The target is chorismate mutase from Hyphomicrobiales.

Target sequence: MADGQQTTLPQLREVIDRIDRDLVTLIAERVRCLDQVIAVKTREGIPAAIPERVEEVVAHVRAEAEAAGVPPDLAEMLWRSLIGWSITYEEGHLKSAKS

Starting minibinder sequence: QSISEDIEAMAYLLSILLDARLLEIAEEEGDIELYRDVLEDMRDKIERLRDNPNFPDAYREAEEWLREYERRLEEWERRAS

Predicted complex (target, then binder):
């Protein structure tokens, strides 16, 4: 019965849970970086939403999803939601900084 | 709504993408038990997205894909029986 090379369902759940904790940490770090982005955009007069850049990110995400065997339409919608949140966060702080 | 709750929701968005990849792998490998386990994980995370009002489009798209993956499992189980 010893198959230390095979992953059990409880072991897989532990790996997924660890990955999820790491994702929270990385997203938190990404949000902390937005504060630095806001400072740069305020100084240079750059708006939070840059449509051409958003579409570049989405195209990259779709290509990466396809290469990884993830449905591109799903990846795009979820990433657009993350990008949208980031834009709203930046817009809130850019307006506050000007007033 | 707290930034912490939104950060958690965004992590679930990315984790749902990882679940989708795992479902595709399980299907390719013929591993129905892995597919069932990962599908339950995906379902749980999508339900948690429903509770956060800041990601309605993500919730809707993820739910549509959850239904597609559930449909594939039903077909798979019919063939395996």
């Amino acid at each position: 019965m010893a198959d230390g090379q095979q992953t059990t369902l409880p072991q897989l759940r532990e790996v997924i849970d660890r990955i999820d904790r790491d994702l929270v940490t990385l997203i938190a770090e990404r949000v902390r970086c937005l504060d630095q982005v806001i400072a740069v955009k305020t100084r240079e007069g750059i708006p939070a939403a840059i449509p051409e850049r958003v579409e570049e990110v989405v195209a990259h995400v779709r290509a990466e999803a396809e290469a990884a065997g993830v449905p591109p339409d799903l990846a795009e919608m979820l990433w657009r939601s993350l990008i949208g949140w980031s834009i709203t966060y930046e817009e809130g702080h850019l307006k506050s900084a000007k007033s | 709504q707290s930034i912490s709750e939104d950060i958690e929701a965004m992590a679930y968005l990315l984790s749902i993408l990882l679940d989708a990849r795992l479902l595709e792998i399980a299907e390719e490998e013929g591993d129905i038990e892995l597919y069932r386990d990962v599908l339950e994980d995906m379902r749980d995370k999508i339900e948690r997205l429903r509770d956060n009002p800041n990601f309605p489009d993500a919730y809707r798209e993820a739910e549509e894909w959850l239904r597609e993956y559930e449909r594939r499992l039903e077909e798979w189980e019919r063939r395996a029986s």

All structures and outcomes here are computed predictions, and none has been tested by experiment.

## Mutant 1: L14G, R21Q

With the binder replacements L14G and R21Q, predicted affinity rises. Both lie in helix 1. L14 nestles among the target's L23, I27, W79 and L82, whereas glycine only grazes L23. Q21 keeps arginine's hydrogen bond to the backbone of target A68, and binder A58 gains a backbone hydrogen bond to target S81. Losing leucine may let the helix settle differently, but neither replacement is tested alone. This becomes the running best.

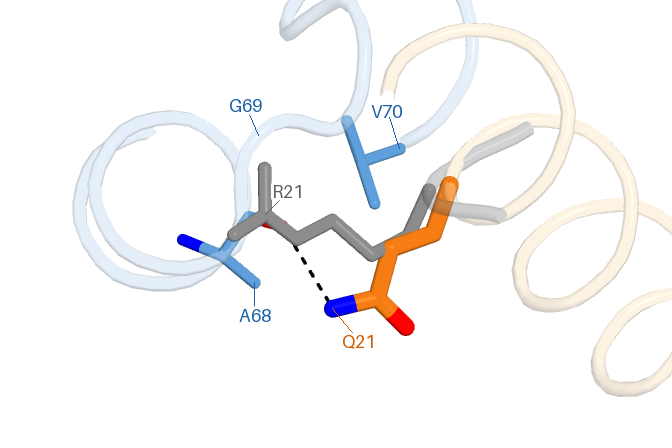
R21Q beside target A68, G69 and V70, with the old side chain gray, the new one orange and target residues blue. In every panel, a dashed line is a polar contact in that particular model; only those that persist from model to model count as bonds in the text.

## Mutant 2: M10F, G14M

M10F with G14M is expected to hurt badly. In the running best, M10 lies against the target's I27 and W85, and G14 sits near target L23. The mutant has no reliable placement, perhaps because two larger side chains crowd one face of helix 1. Neither is kept.

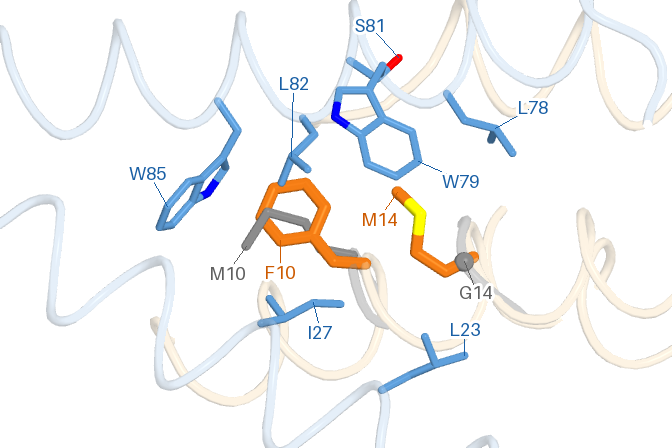
M10F and G14M among target L23, I27, L78, W79, S81, L82 and W85.

## Mutant 3: S15N, A58Y

The mutant carrying S15N and A58Y comes out far behind in the prediction. S15 in helix 1 hydrogen-bonds to target D20, as the backbone of A58 in helix 3 does to target S81. Larger residues may not fit these close approaches, though the new arrangement is too uncertain to tell. The running best stands.

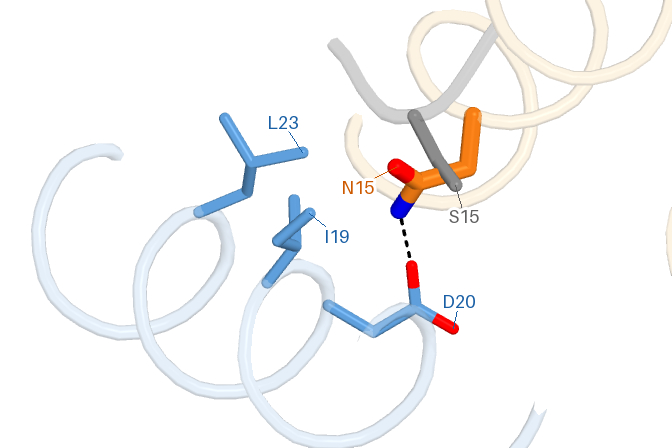
S15N with target I19, D20 and L23.

## Mutant 4: A20T, D57E

After A20T and D57E, predicted affinity falls steeply. Beforehand, A20 in helix 1 only brushes the target's P71 and L74, and D57 in helix 3 skims the target's M77 and S81. Such light contacts do not explain why the binder loses a well-defined position. Both replacements are dropped.

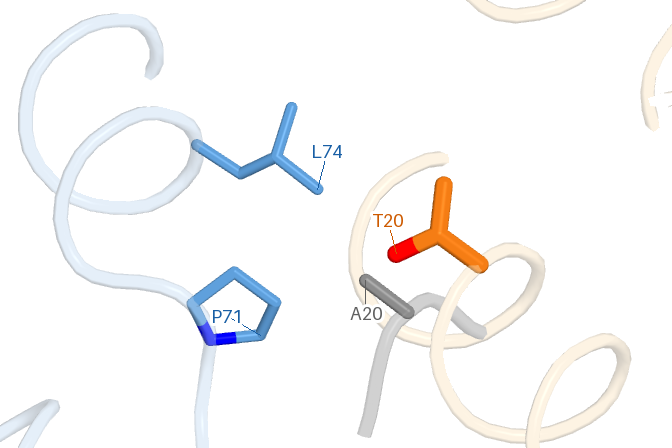
A20T near target P71 and L74.

## Mutant 5: I3M, A58K

Pairing I3M with A58K is expected to hurt greatly. I3, early in helix 1, rests on target Y89, while A58 lies close to target S81. A long, charged lysine may be hard to accommodate there, but methionine could share the blame, and the new contacts cannot be trusted. Neither carries forward.

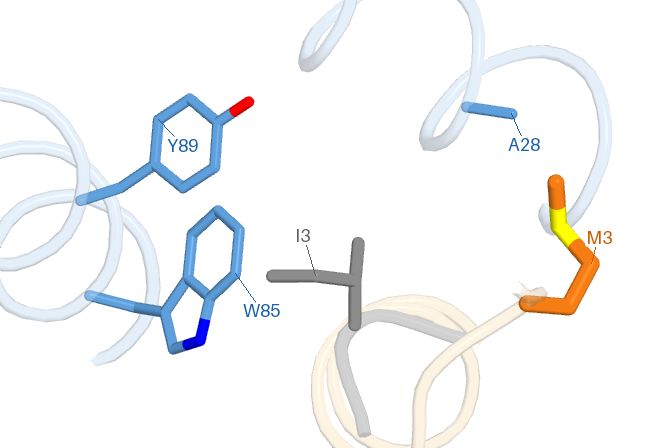
I3M, overlaid on the earlier design's pose, with target A28, W85 and Y89.

## Mutant 6: A11L, E61A

With A11L and E61A, predicted affinity decreases sharply. A11 in helix 1 fits against the target's L23 and V24, and E61 in helix 3 lies along the target's L74 and M77. Leucine may overfill the first site while alanine underfills the second. No convincing complex emerges, and mutant 1 remains the running best.

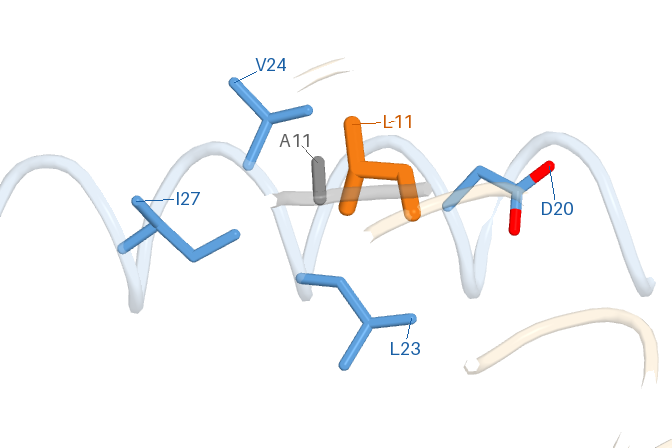
A11L beside target D20, L23, V24 and I27.

## Mutant 7: I3L, E61F

I3L and E61F together come out ahead in the prediction. Position 3 trades target Y89 for target V31 and W85, suggesting that leucine's different branching suits this hydrophobic patch. F61 keeps glutamate's contact with target M77 but loses target L74. Either replacement could supply the gain, and both enter the running best.

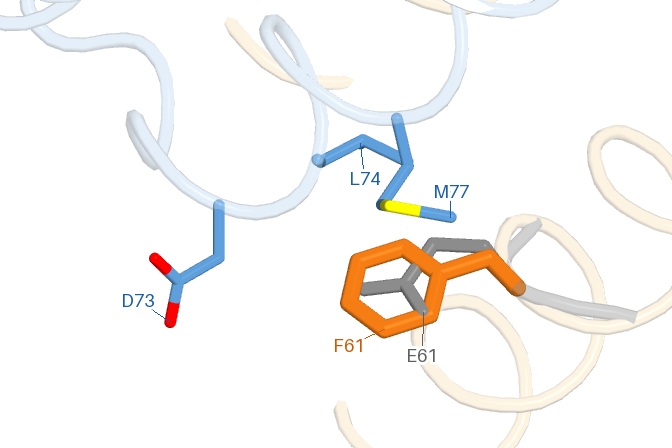
E61F with target D73, L74 and M77.

## Mutant 8: L3S, A62E

L3S plus A62E makes predicted affinity fall a long way. Small, polar serine is a poor substitute for leucine against the target's V31 and W85. In helix 3, glutamate brings charge to where A62 lightly meets the target's nonpolar L74 and L78. Either might explain why the mutant cannot be placed with confidence, and it is set aside.

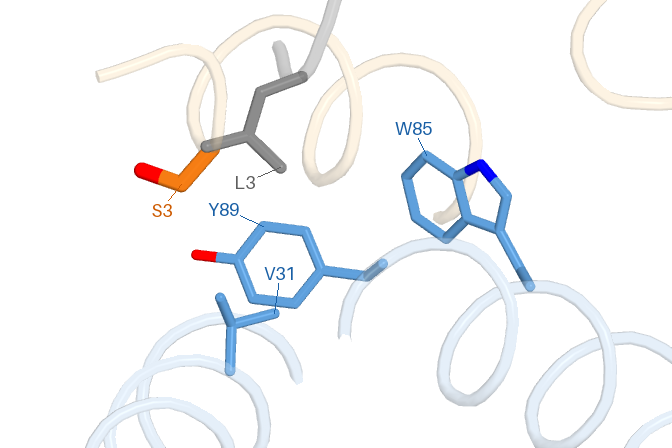
L3S near target V31, W85 and Y89.

## Mutant 9: D37N, F61Y

D37N and F61Y leave predicted affinity about the same. N37 in helix 2 still touches target L9, Y61 still meets target M77, and binder L18 picks up target I16. Both replacements roughly preserve shape, which may be why they are tolerated. The running best keeps D37 and F61.

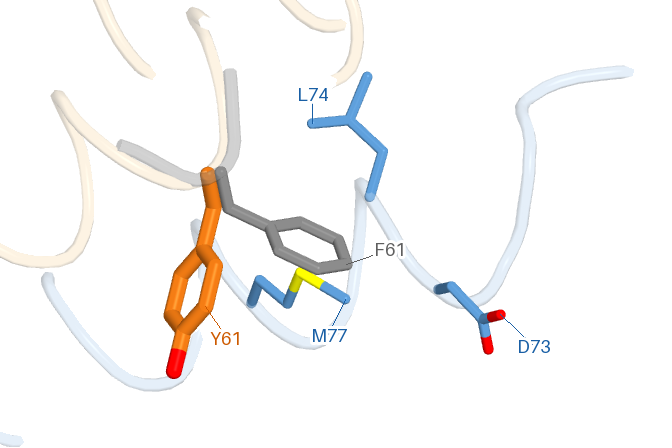
F61Y alongside target D73, L74 and M77.

## Mutant 10: M10L, A62M

The combination of M10L and A62M comes out far behind in the prediction. L10 retains methionine's target partners I27, L82 and W85, and M62 engages the target's L74, M77 and L78 more fully than alanine. Binder L17 gains target V70, while binder I16 loses target L78. These contacts do not account for so large a setback. Mutant 7 remains the running best.

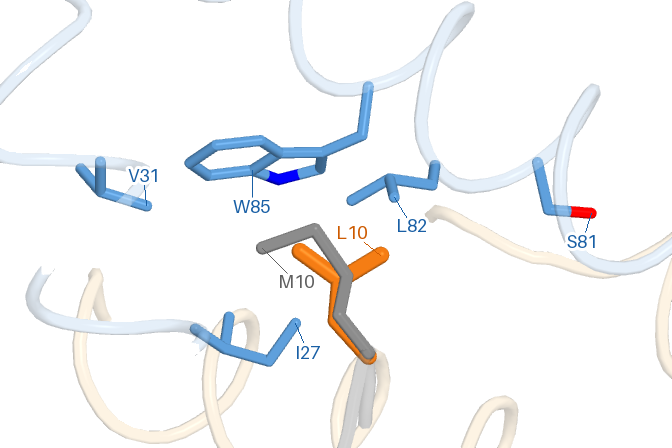
M10L among target I27, V31, S81, L82 and W85.

## Mutant 11: D19Y, E24F

D19Y and E24F, both in helix 1, are expected to help. D19 has no lasting partner, whereas Y19 leans on target I16 and hydrogen-bonds to target D20. Tyrosine plausibly suits this mixed surface by offering both a ring and a hydroxyl. F24 settles onto target loop residue G69, which glutamate only grazes.

Binder A20 gains target V70, and binder D37 gains target R13. Q21 shifts its packing from target V70 to A68, and the hydrogen bonds to target A68 and S81 disappear. Both replacements join the running best, their separate contributions unknown.

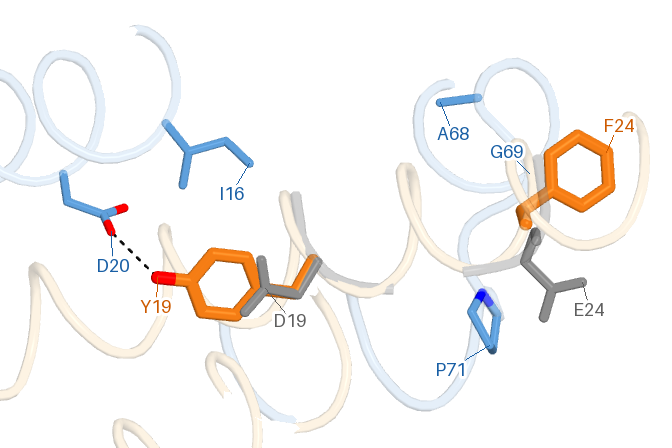
E24F and D19Y with target I16, D20, A68, G69 and P71.

## Mutant 12: D41F, A62V

Under D41F and A62V, predicted affinity decreases greatly. In helix 2, D41's salt bridge to target R13 gives way to a ring lying against target R13 and I16. V62 only skims the target's L74 and L78. Helix 1 contacts also shift, with binder L13 losing target L82, so the added bulk may disturb the overall fit. Neither replacement is kept.

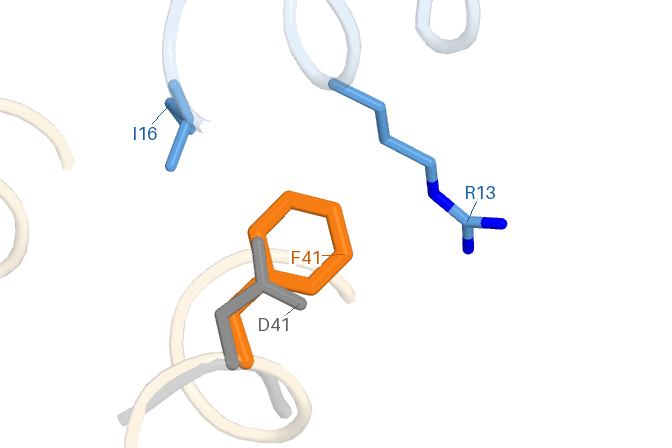
D41F beside target R13 and I16.

## Mutant 13: D41G, F61E

D41G with F61E comes out roughly level in the prediction. Glycine gives up the salt bridge to target R13. E61 keeps phenylalanine's target neighbors D73, L74 and M77, despite sharing D73's negative charge. Binder D57 and A58 gain target M77 and L78, respectively. Neither the bridge nor the ring seems essential, so losing that bridge probably does not explain mutant 12 by itself. The running best is unchanged.

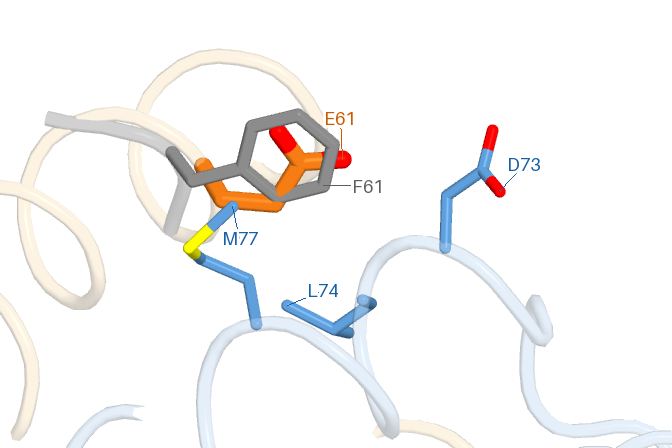
F61E near target D73, L74 and M77.

## Mutant 14: K45F, Y69F

K45F and Y69F are expected to hurt severely. K45 in helix 2 forms a salt bridge with target D20, which phenylalanine cannot do, while Y69 in helix 3 hardly reaches target P71. The lost charge pair is a plausible cause, but the mutant has no dependable pose to confirm it. Both are discarded.

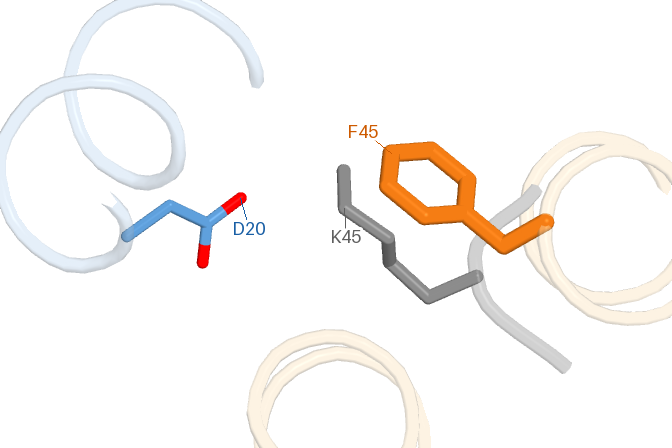
K45F with target D20.

## Mutant 15: D6N, D37S

When D6N accompanies D37S, predicted affinity falls sharply. D6 in helix 1 rests against and hydrogen-bonds to target W85, and D37 touches target L9 and forms a salt bridge with target R13. Removing both charges may weaken two separate anchors, leaving the binder's position unresolved. The aspartates stay.

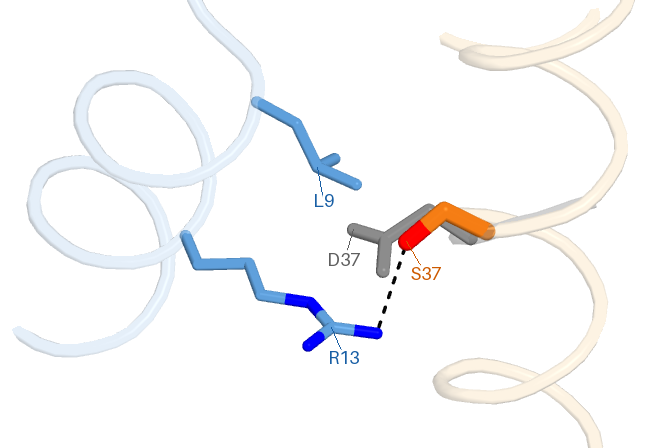
D37S beside target L9 and R13.

## Mutant 16: L13K, G14A

The helix 1 pair L13K and G14A comes out far behind in the prediction. L13 covers the target's L78 and L82, where burying a lysine would probably be costly. Alanine adds bulk near target L23, although the starting design accommodates leucine there. No credible pose is found, and neither replacement is adopted.

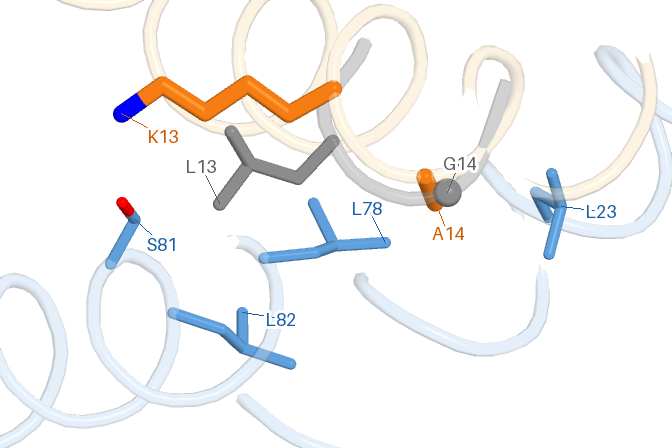
L13K and G14A with target L23, L78, S81 and L82.

## The resulting design

Mutant 11 is the overall best and comes out far ahead of the start in the prediction. It carries I3L, L14G, D19Y, R21Q, E24F and E61F.

Final sequence: QSLSEDIEAMAYLGSILLYAQLLFIAEEEGDIELYRDVLEDMRDKIERLRDNPNFPDAYRFAEEWLREYERRLEEWERRAS

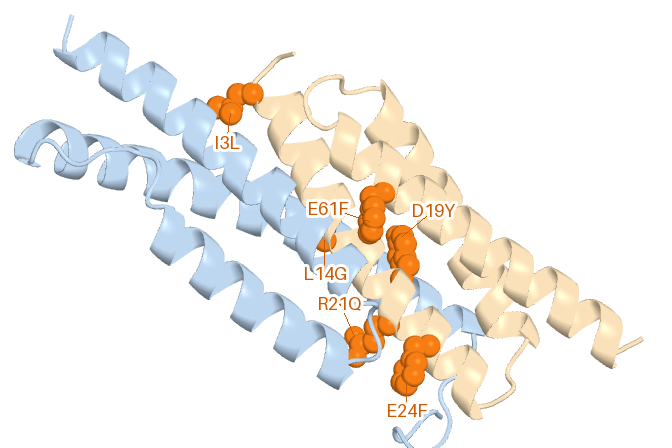
The whole final complex, with the target pale blue, the binder pale orange and side chains that differ from the start as orange spheres.

The predictions favor a hydrophobic face on binder helix 1. L3, I7 and M10 cover the target patch around I27, V31 and W85, while binder L13, I16 and L17 gather around target L78, with small A11 and G14 between these groups. Farther along, the aromatic pair Y19 and F24 extends the interface. Helix 3 adds W65 and position 61, where phenylalanine, tyrosine and glutamate all appear acceptable.

Around this core, the favored design gives polar target groups matching partners: binder S15, Y19 and K45 for target D20, binder D37 for target R13, and binder D6 for target W85.

The predictions argue against enlarging binder A58 or A62, replacing M10, putting polar residues at binder positions 3 or 13, and removing the charge of K45. Because every mutant pairs two replacements, each of these cautions remains an inference.